The target is a bacterial protein containing a DUF4265 domain. The binding site lies across several of its strands and the loops beside them, and the binder is a nanobody (VHH). All structures here, like every gain, loss or tie in binding, are computational estimates rather than measurements.

Target sequence: MDEETIIDIKMYVPEEASTGTYQVIKVSEHRYKLTNNDPFSEILTYGTTIEVLPEKKDNGALVFKKVYAESDYNLVVINLPISLNETEMRVVGQMIIDEGGYWEVIFGGMGYVNLPKTSTLNVITELNKLTKAKQEN

Starting nanobody: QVQLQESGGGLVQAGGSLRLSCAASGSFNDDLAFGWYRQAPGKEREFVAAINGYDNPDYADSVKGRFTISRDNAKNTVYLQMNSLKPEDTAVYYCAVREVGENKKPYWGQGTQVTVSS

Co-folded model of the target and the binder:
Amino acid sequence: MDEETIIDIKMYVPEEASTGTYQVIKVSEHRYKLTNNDPFSEILTYGTTIEVLPEKKDNGALVFKKVYAESDYNLVVINLPISLNETEMRVVGQMIIDEGGYWEVIFGGMGYVNLPKTSTLNVITELNKLTKAKQEN
Amino acid sequence: QVQLQESGGGLVQAGGSLRLSCAASGSFNDDLAFGWYRQAPGKEREFVAAINGYDNPDYADSVKGRFTISRDNAKNTVYLQMNSLKPEDTAVYYCAVREVGENKKPYWGQGTQVTVSS
Repeated sequence: MDEETIIDIKMYVPEEASTGTYQVIKVSEHRYKLTNNDPFSEILTYGTTIEVLPEKKDNGALVFKKVYAESDYNLVVINLPISLNETEMRVVGQMIIDEGGYWEVIFGGMGYVNLPKTSTLNVITELNKLTKAKQEN
Repeated sequence: QVQLQESGGGLVQAGGSLRLSCAASGSFNDDLAFGWYRQAPGKEREFVAAINGYDNPDYADSVKGRFTISRDNAKNTVYLQMNSLKPEDTAVYYCAVREVGENKKPYWGQGTQVTVSS
């Protein structure tokens, strides 16, 4: 049993008419926990546990059935300003990690931030501090 | 509640051009990101292009240099300019939109057919 091993799965989502490659941990037979975010999905977010159908498609793709357990994280989607450099993003990224969160940049400019529901960190405020300081200097 | 209306699809010969539009209407904040996906018969839906609220675009490798995504924020409309079209670009093209913010949901359009003949 591959516990805690991050793998890629190919999965068809019938209700969205969409297929993707998802980074997950296998939790049990037919159940996977997402370890990244689908950028245009309401439900396929970091920390969500999903269930798939027992039957795969002919090409070996899994078929999404339902959410088994909702994520323990809130998702905050942010636009990253063009003026924000990699060093500044890493400063904010470390704050997210220190809170027990996860972050990724998708589409070259969309920040997907997953914070534990107990976190009070405001990522937008911290980003604004860094970019505002640059404008004033 | 957000509604998406795609337009601009059609039949075009290989090497030709089309421009797709997708207009967002309804109740949403001003910070939107848009994406285009496509699905050919017998194939699975695939990413084509996206643009964030700062007009920062991204493209699938298969369309880089041929397709251009842009937006008109006053109209909440995203465009996909498709040049040098190939038969393998034949698909239903879907618009998607995502609000920026905490626990916001994305929305999908109904799709518009693009057919490229040789």

Residues are numbered sequentially along each chain, not by an antibody scheme. Each variant was built on the running best and compared with it.

## Variant 1: positions 53 and 54

Assuming the binder acquired Gly53→Arg + Tyr54→Arg, the complex was predicted to be less stable. In CDR2, the Gly53 backbone had hydrogen-bonded to target Asn79, which Arg53 only grazed. Tyr54 had rested against target Asn79, Leu80 and Pro81, whereas Arg54 met Ile82 instead. Flexible, charged chains may suit this largely nonpolar patch poorly. The starting design remained the running best.

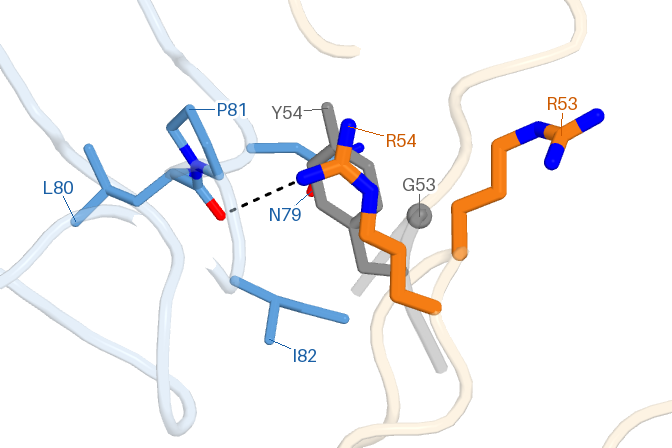
Gly53→Arg and Tyr54→Arg near target Asn79, Leu80, Pro81 and Ile82, with old side chains gray, new ones orange and target residues blue. Here and below, any dashes link polar atoms that lie close in one sampled model; the description keeps to bonds found in a majority of the models.

## Variant 2: positions 50 and 106

With Ala50→Val + Pro106→Val made, predicted recognition of the target improved. In CDR2, Val50 kept alanine's contact with target Phe107 and also reached Phe40. In CDR3, Val106 lay against target Phe40, Ser41 and Glu42 as proline had, and added a backbone hydrogen bond to Glu42. Unlike proline, valine has a backbone NH to donate. Either change could have helped, and both were carried forward.

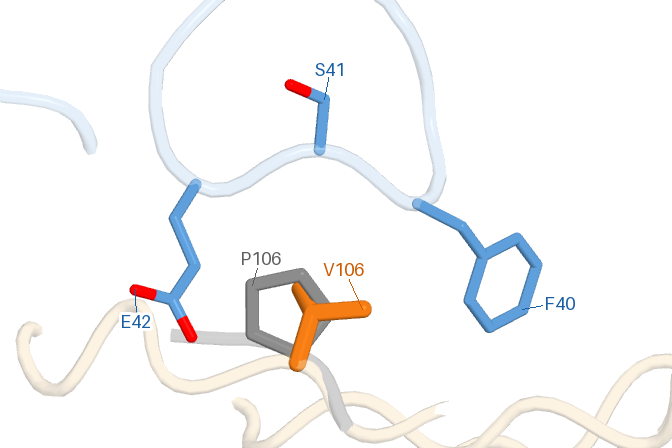
Pro106→Val beside target Phe40, Ser41 and Glu42.

## Variant 3: positions 54 and 98

The Tyr54→Lys + Arg98→Lys variant, set against the running best, was a weaker predicted binder. Lys54 lost touch with target Leu80. In CDR3, Arg98 had hydrogen-bonded to the target's Pro39 backbone while contacting Phe40, Val77 and Tyr112, and Lys98 kept only Phe40 and Val77. Lysine preserves the charge, but perhaps could not replace arginine's flat, far-reaching guanidinium group.

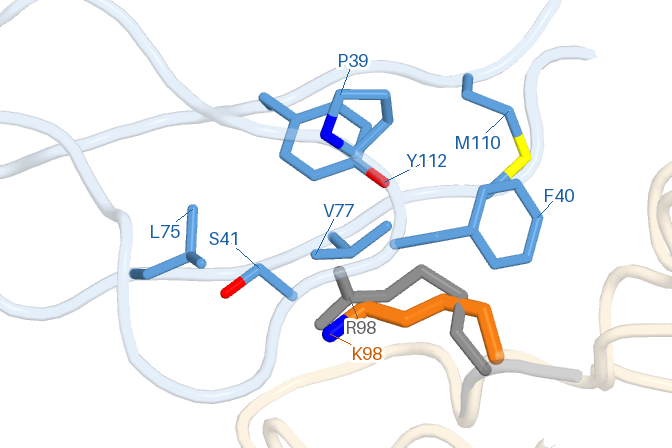
Arg98→Lys among target Pro39, Phe40, Val77 and Tyr112.

## Variant 4: positions 52 and 98

Given Asn52→Arg + Arg98→Tyr, the complex was expected to be far less stable. No reliable binding arrangement emerged, so the new contacts are unknown. In CDR2, Asn52 had touched target Met110 and hydrogen-bonded to the backbone of Leu80 and Gly109. Replacing both it and Arg98 plausibly disturbed two snug polar fits at once.

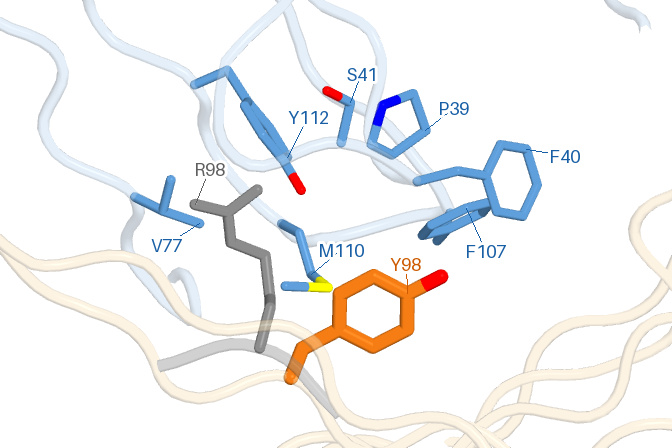
Arg98→Tyr with target Pro39, Phe40, Val77 and Tyr112.

## Variant 5: positions 30 and 52

Once Asp30→Gly + Asn52→Leu were made, modelled recognition deteriorated. Position 30, in CDR1, had no consistent target contact either way. Leu52 sat against target Gly109 and Met110, but although close to asparagine in size, its side chain cannot form hydrogen bonds. Binder Gly53 also lost its bond to target Asn79, suggesting a less well anchored CDR2.

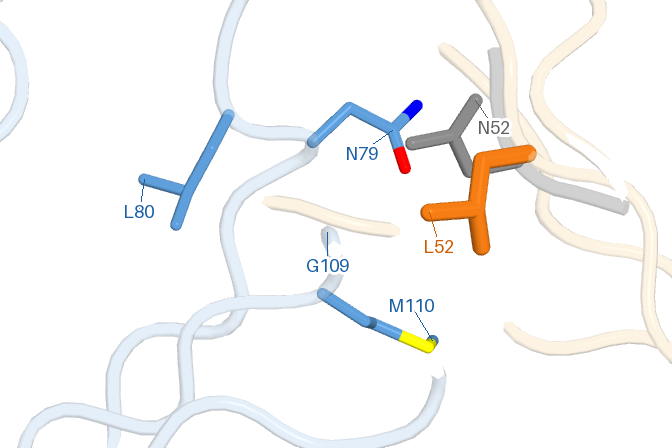
Asn52→Leu near target Asn79, Leu80, Gly109 and Met110.

## Variant 6: positions 58 and 104

Compared with the running best, Asp58→Met + Lys104→Phe gave a much weaker predicted binder. In CDR2, Met58 contacted target Phe107 just as aspartate had. In CDR3, Phe104 pressed against target Glu42, Leu75 and Val77, where lysine had only brushed the first two. Binder Gln39, Glu44 and Val50 lost contacts elsewhere, but these shifts hardly explain so large a drop.

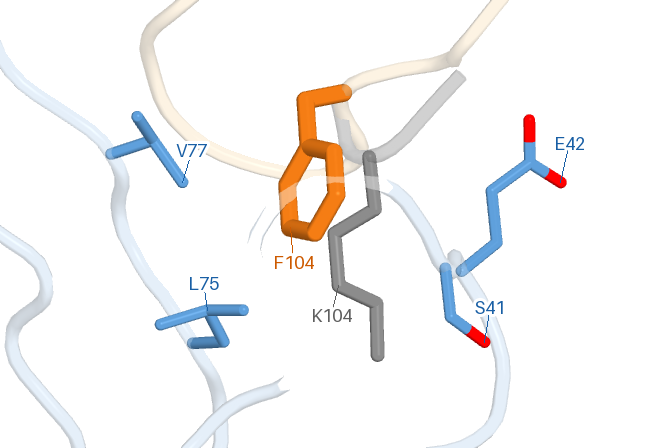
Lys104→Phe beside target Glu42, Leu75 and Val77.

## Variant 7: positions 52 and 97

With Asn52→Val + Val97→Thr in the binder, the computed complex was far less stable. Position 97, in CDR3, skimmed target Phe40 before and after. Val52 touched target Asn79 and Met110 without asparagine's hydrogen bonds, and the bond from binder Gly53 to Asn79 disappeared again. Together with the leucine variant, this hinted that position 52 needs a polar tip.

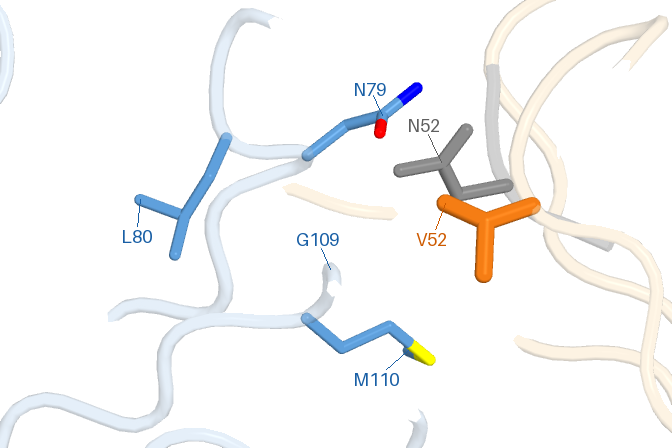
Asn52→Val among target Asn79, Leu80, Gly109 and Met110.

## Variant 8: positions 53 and 56

When Gly53→Ser + Asn56→Ala were introduced, predicted recognition deteriorated sharply. Ser53 still hydrogen-bonded to target Asn79, but Ala56 lost asparagine's contact with target Ile82, and binder Asn52 lost its bonds to the target backbone. New salt bridges from framework Arg45 to target Glu16 and Asp38 apparently could not offset the changes in CDR2.

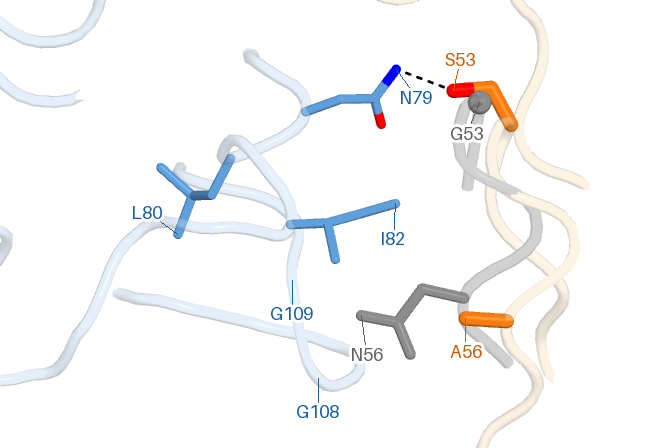
Gly53→Ser and Asn56→Ala near target Asn79, Leu80, Ile82 and Gly109.

## Variant 9: positions 31, 53, 97 and 98

The Asp31→Phe + Gly53→Ala + Val97→Tyr + Arg98→Tyr variant was predicted to bind far more weakly than the running best. It could not be placed on the target with confidence. Binder Asp31 and Val97 had only skirted target Asn79 and Phe40, respectively. Losing the well-connected Arg98 is a likely cause, though crowding by the new aromatic rings may also have contributed.

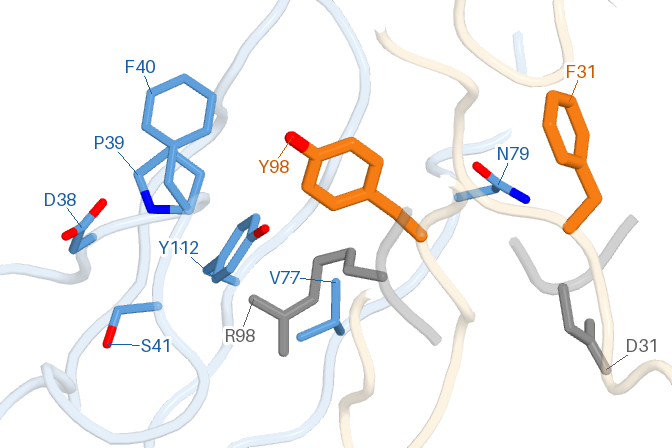
Asp31→Phe and Arg98→Tyr with target Pro39, Phe40, Val77, Asn79 and Tyr112.

## Variant 10: positions 58 and 104

Assuming the binder took on Asp58→Gln + Lys104→Asp, the complex was expected to be less stable. Gln58 preserved the contact with target Phe107, while Asp104 lightly touched target Glu42, Leu75 and Val77. Putting a negative charge near Glu42 may have been unfavorable. Binder Asn52 also lost its bond to target Leu80.

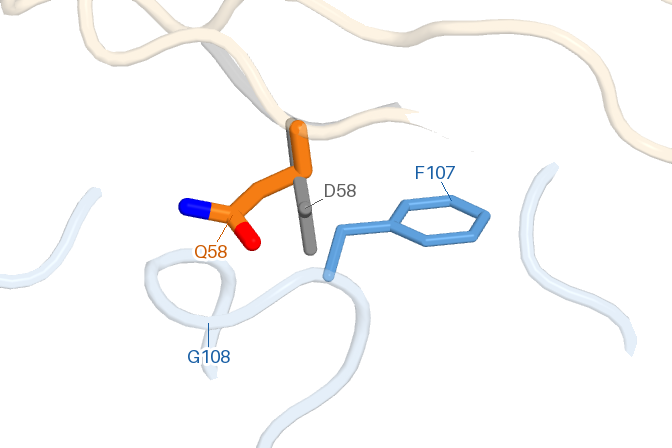
Asp58→Gln beside target Phe107 and Gly108.

## Variant 11: positions 32, 33, 52 and 53

After Leu32→Tyr + Ala33→Glu + Asn52→His + Gly53→Ala, computed recognition deteriorated greatly. The model yielded no trustworthy complex. In CDR1, Leu32 had grazed target Asn79 and Ala33 had rested against target Met110. Burying glutamate beside that nonpolar side chain would probably be costly, but the loss of binder Asn52 is another candidate.

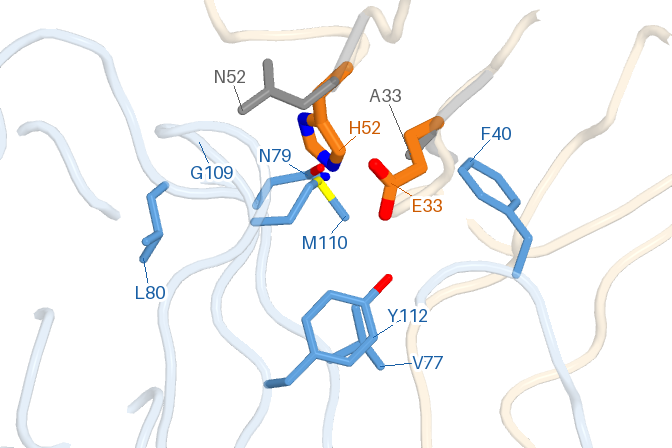
Ala33→Glu and Asn52→His, laid onto the earlier design's pose, near target Phe40, Asn79, Gly109 and Met110.

## Variant 12: positions 98 and 101

Set against the running best, the Arg98→Gly + Gly101→Tyr variant was a far weaker predicted binder. Its placement on the target was too uncertain to read. Glycine removed the arginine side chain that had spanned target Pro39, Phe40, Val77 and Tyr112. Tyrosine added bulk where CDR3 Gly101 had paired, backbone to backbone, with target Val77. Either could have unseated the loop.

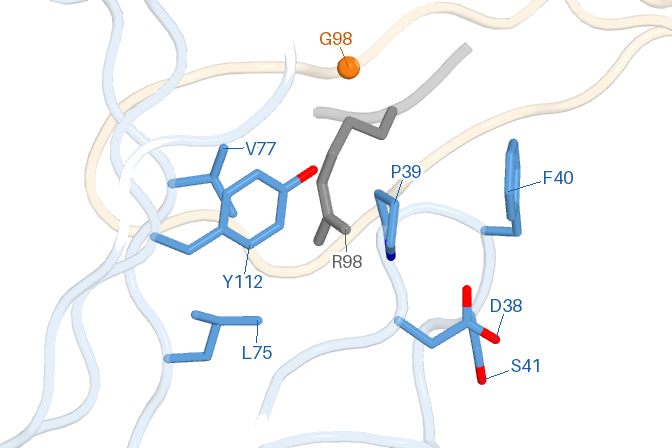
Arg98→Gly among target Pro39, Phe40, Val77 and Tyr112.

## Variant 13: positions 54 and 99

With Tyr54→Phe + Glu99→Asp in place, the modelled complex was about as stable as before. Phe54 retained tyrosine's contacts with target Asn79, Leu80 and Pro81, suggesting that the ring mattered more than its hydroxyl. In CDR3, Asp99 gave up only a marginal contact with target Val77. Neither substitution was carried forward.

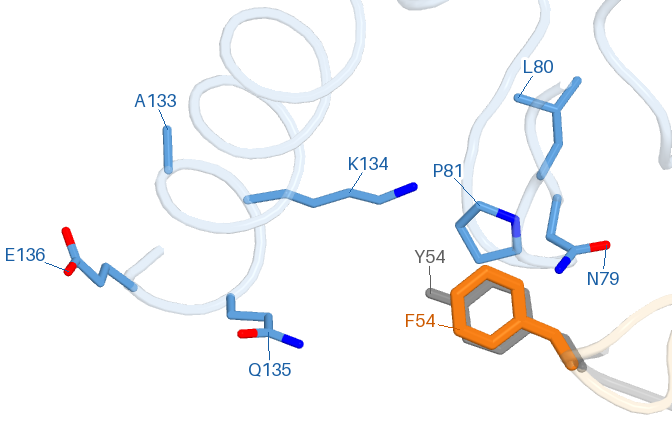
Tyr54→Phe beside target Asn79, Leu80 and Pro81.

## Variant 14: positions 54 and 101

Were Tyr54→Ser + Gly101→Ser made, recognition was predicted to deteriorate markedly. Ser54 left target Asn79, Leu80 and Pro81 for Ile82, much as arginine had, which again pointed to the value of a ring. Ser101 kept the backbone pairing with target Val77, although it may have restricted the loop's shape.

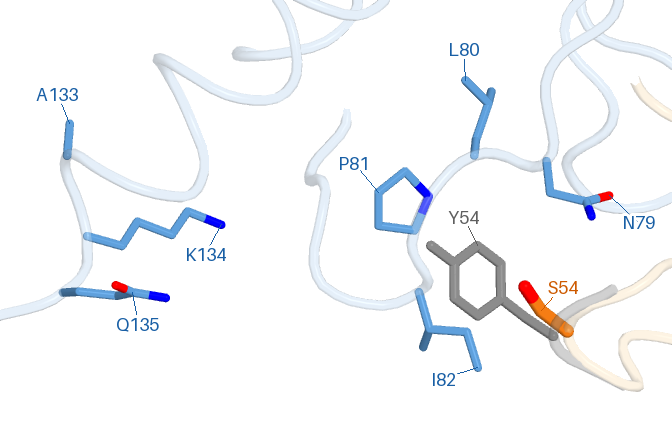
Tyr54→Ser near target Asn79, Leu80, Pro81 and Ile82.

## Variant 15: positions 33 and 102

The Ala33→Leu + Glu102→Gly variant, set against the running best, was a stronger predicted binder. Alanine had reached only target Met110, whereas Leu33 also met Phe40 and Phe107, plausibly filling a hydrophobic hollow. In CDR3, Gly102 traded glutamate's contact with target Val76 for a light touch on Leu75 and Val76. Binder Asn52 and Gly53 lost their hydrogen bonds to the target, so those particular bonds were apparently dispensable. Both substitutions were carried forward.

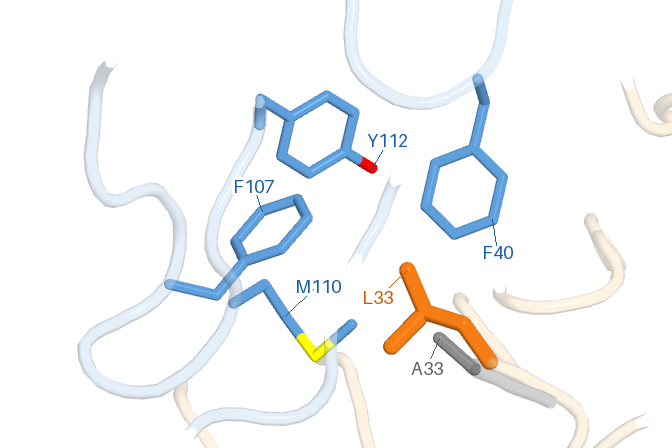
Ala33→Leu among target Phe40, Phe107, Met110 and Tyr112.

## Variant 16: positions 28, 50, 53 and 104

Assuming the binder acquired Phe28→Ile + Val50→Ala + Gly53→Ile + Lys104→Asn, the complex was predicted to be more stable. Asn104 lay against target Glu42 and hydrogen-bonded to its backbone, where lysine had made only glancing contact. Ala50 kept target Phe107 but released Phe40, which binder Leu33 now covered. Position 28, in CDR1, still had no lasting contact, and position 53 still grazed target Asn79. Binder Asn52 gained a hydrogen bond to Asn79. The new bonds may explain the gain, but no substitution was isolated, and all four were carried forward.

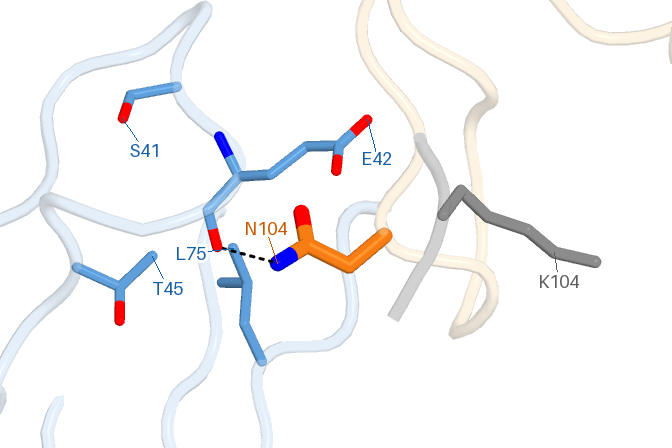
Lys104→Asn beside target Ser41, Glu42, Thr45 and Leu75.

## Variant 17: positions 31 and 33

With Asp31→Asn + Leu33→Phe made, expected recognition deteriorated. Asn31 kept the hydrogen bond that aspartate by then formed with target Asn79, and Phe33 touched target Phe40, Phe107 and Met110 as leucine had. However, binder Asn52, Gly101 and Asn104 lost their bonds to target Asn79, Val77 and Glu42, respectively. The larger, rigid ring may have nudged the surrounding loops out of place.

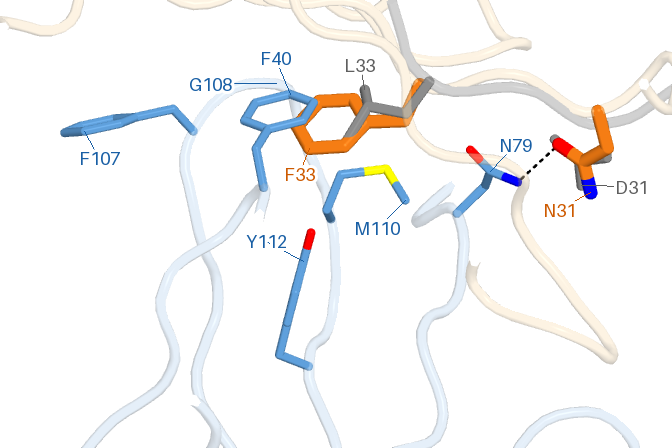
Asp31→Asn and Leu33→Phe near target Phe40, Asn79, Phe107 and Met110.

## Variant 18: positions 53, 96, 101 and 102

Relative to the running best, Ile53→Leu + Ala96→Ile + Gly101→Ile + Gly102→Val gave a far weaker predicted binder. Leu53 met target Asn79 more fully, Ile96 still touched target Phe40, and Ile101 kept the pairing with target Val77. Val102 lost glycine's faint contacts, while binder Asn52 lost its bond to Asn79 and Arg98 parted from target Tyr112. Three β-branched side chains may have stiffened or crowded CDR3.

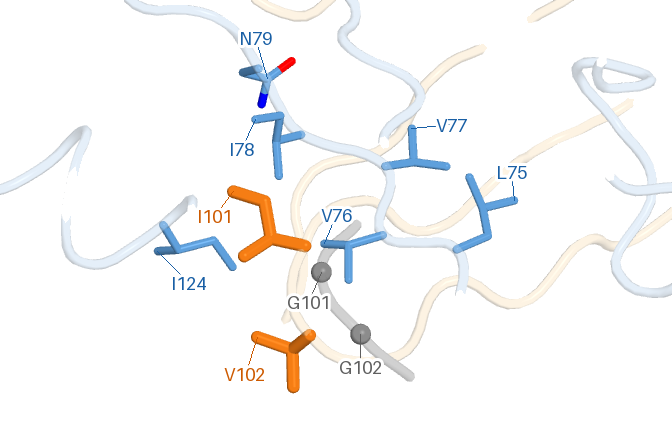
Gly101→Ile and Gly102→Val along target Leu75, Val76, Val77 and Ile78.

## What the predictions favor

Variant 16 was the best design overall, with a confidently modelled interface and far stronger predicted binding than the start. It carried Phe28→Ile + Ala33→Leu + Gly53→Ile + Glu102→Gly + Lys104→Asn + Pro106→Val, with position 50 back at alanine.

Final nanobody: QVQLQESGGGLVQAGGSLRLSCAASGSINDDLLFGWYRQAPGKEREFVAAINIYDNPDYADSVKGRFTISRDNAKNTVYLQMNSLKPEDTAVYYCAVREVGGNNKVYWGQGTQVTVSS

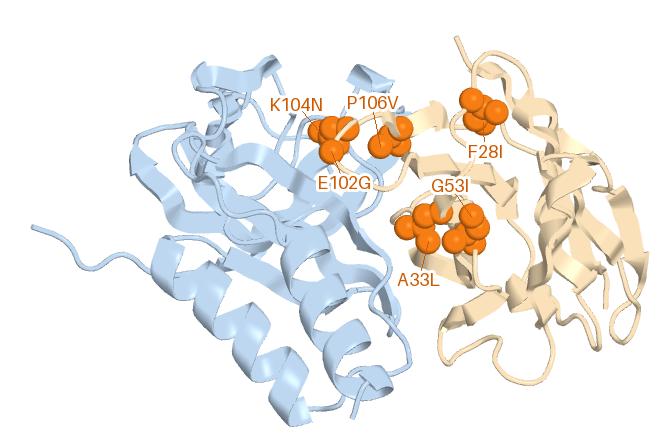
The whole final complex, with the target pale blue, the binder pale orange and side chains that differ from the start as orange spheres.

The predictions favor a binder that covers the target's hydrophobic Phe40, Phe107 and Met110. Leucine at binder position 33 reached all three. Binder Tyr37, Ala96, Val106 and Trp108 also surrounded Phe40, and Phe47, Ala50 and Asp58 met Phe107. Framework Gln39, Glu44 and Arg45 extended the interface along target Glu16 and Ser18 to Thr21.

Around that core, the favored binder has arginine at 98 to reach the target's Pro39 backbone and Tyr112, and glycine at 101 against target Val77. Facing target Asn79, it has hydrogen-bonding side chains in Asp31 and Asn52 and an aromatic ring at 54. Beside target Glu42, it has a small, neutral polar residue at 104 and an available backbone NH at 106.

Substitutions always came in groups, so each preference is an inference. With that caution, the predictions argue against replacing binder Asn52, Arg98 or Gly101, removing the ring at 54, putting glutamate or phenylalanine at 33, or putting aspartate or phenylalanine at 104.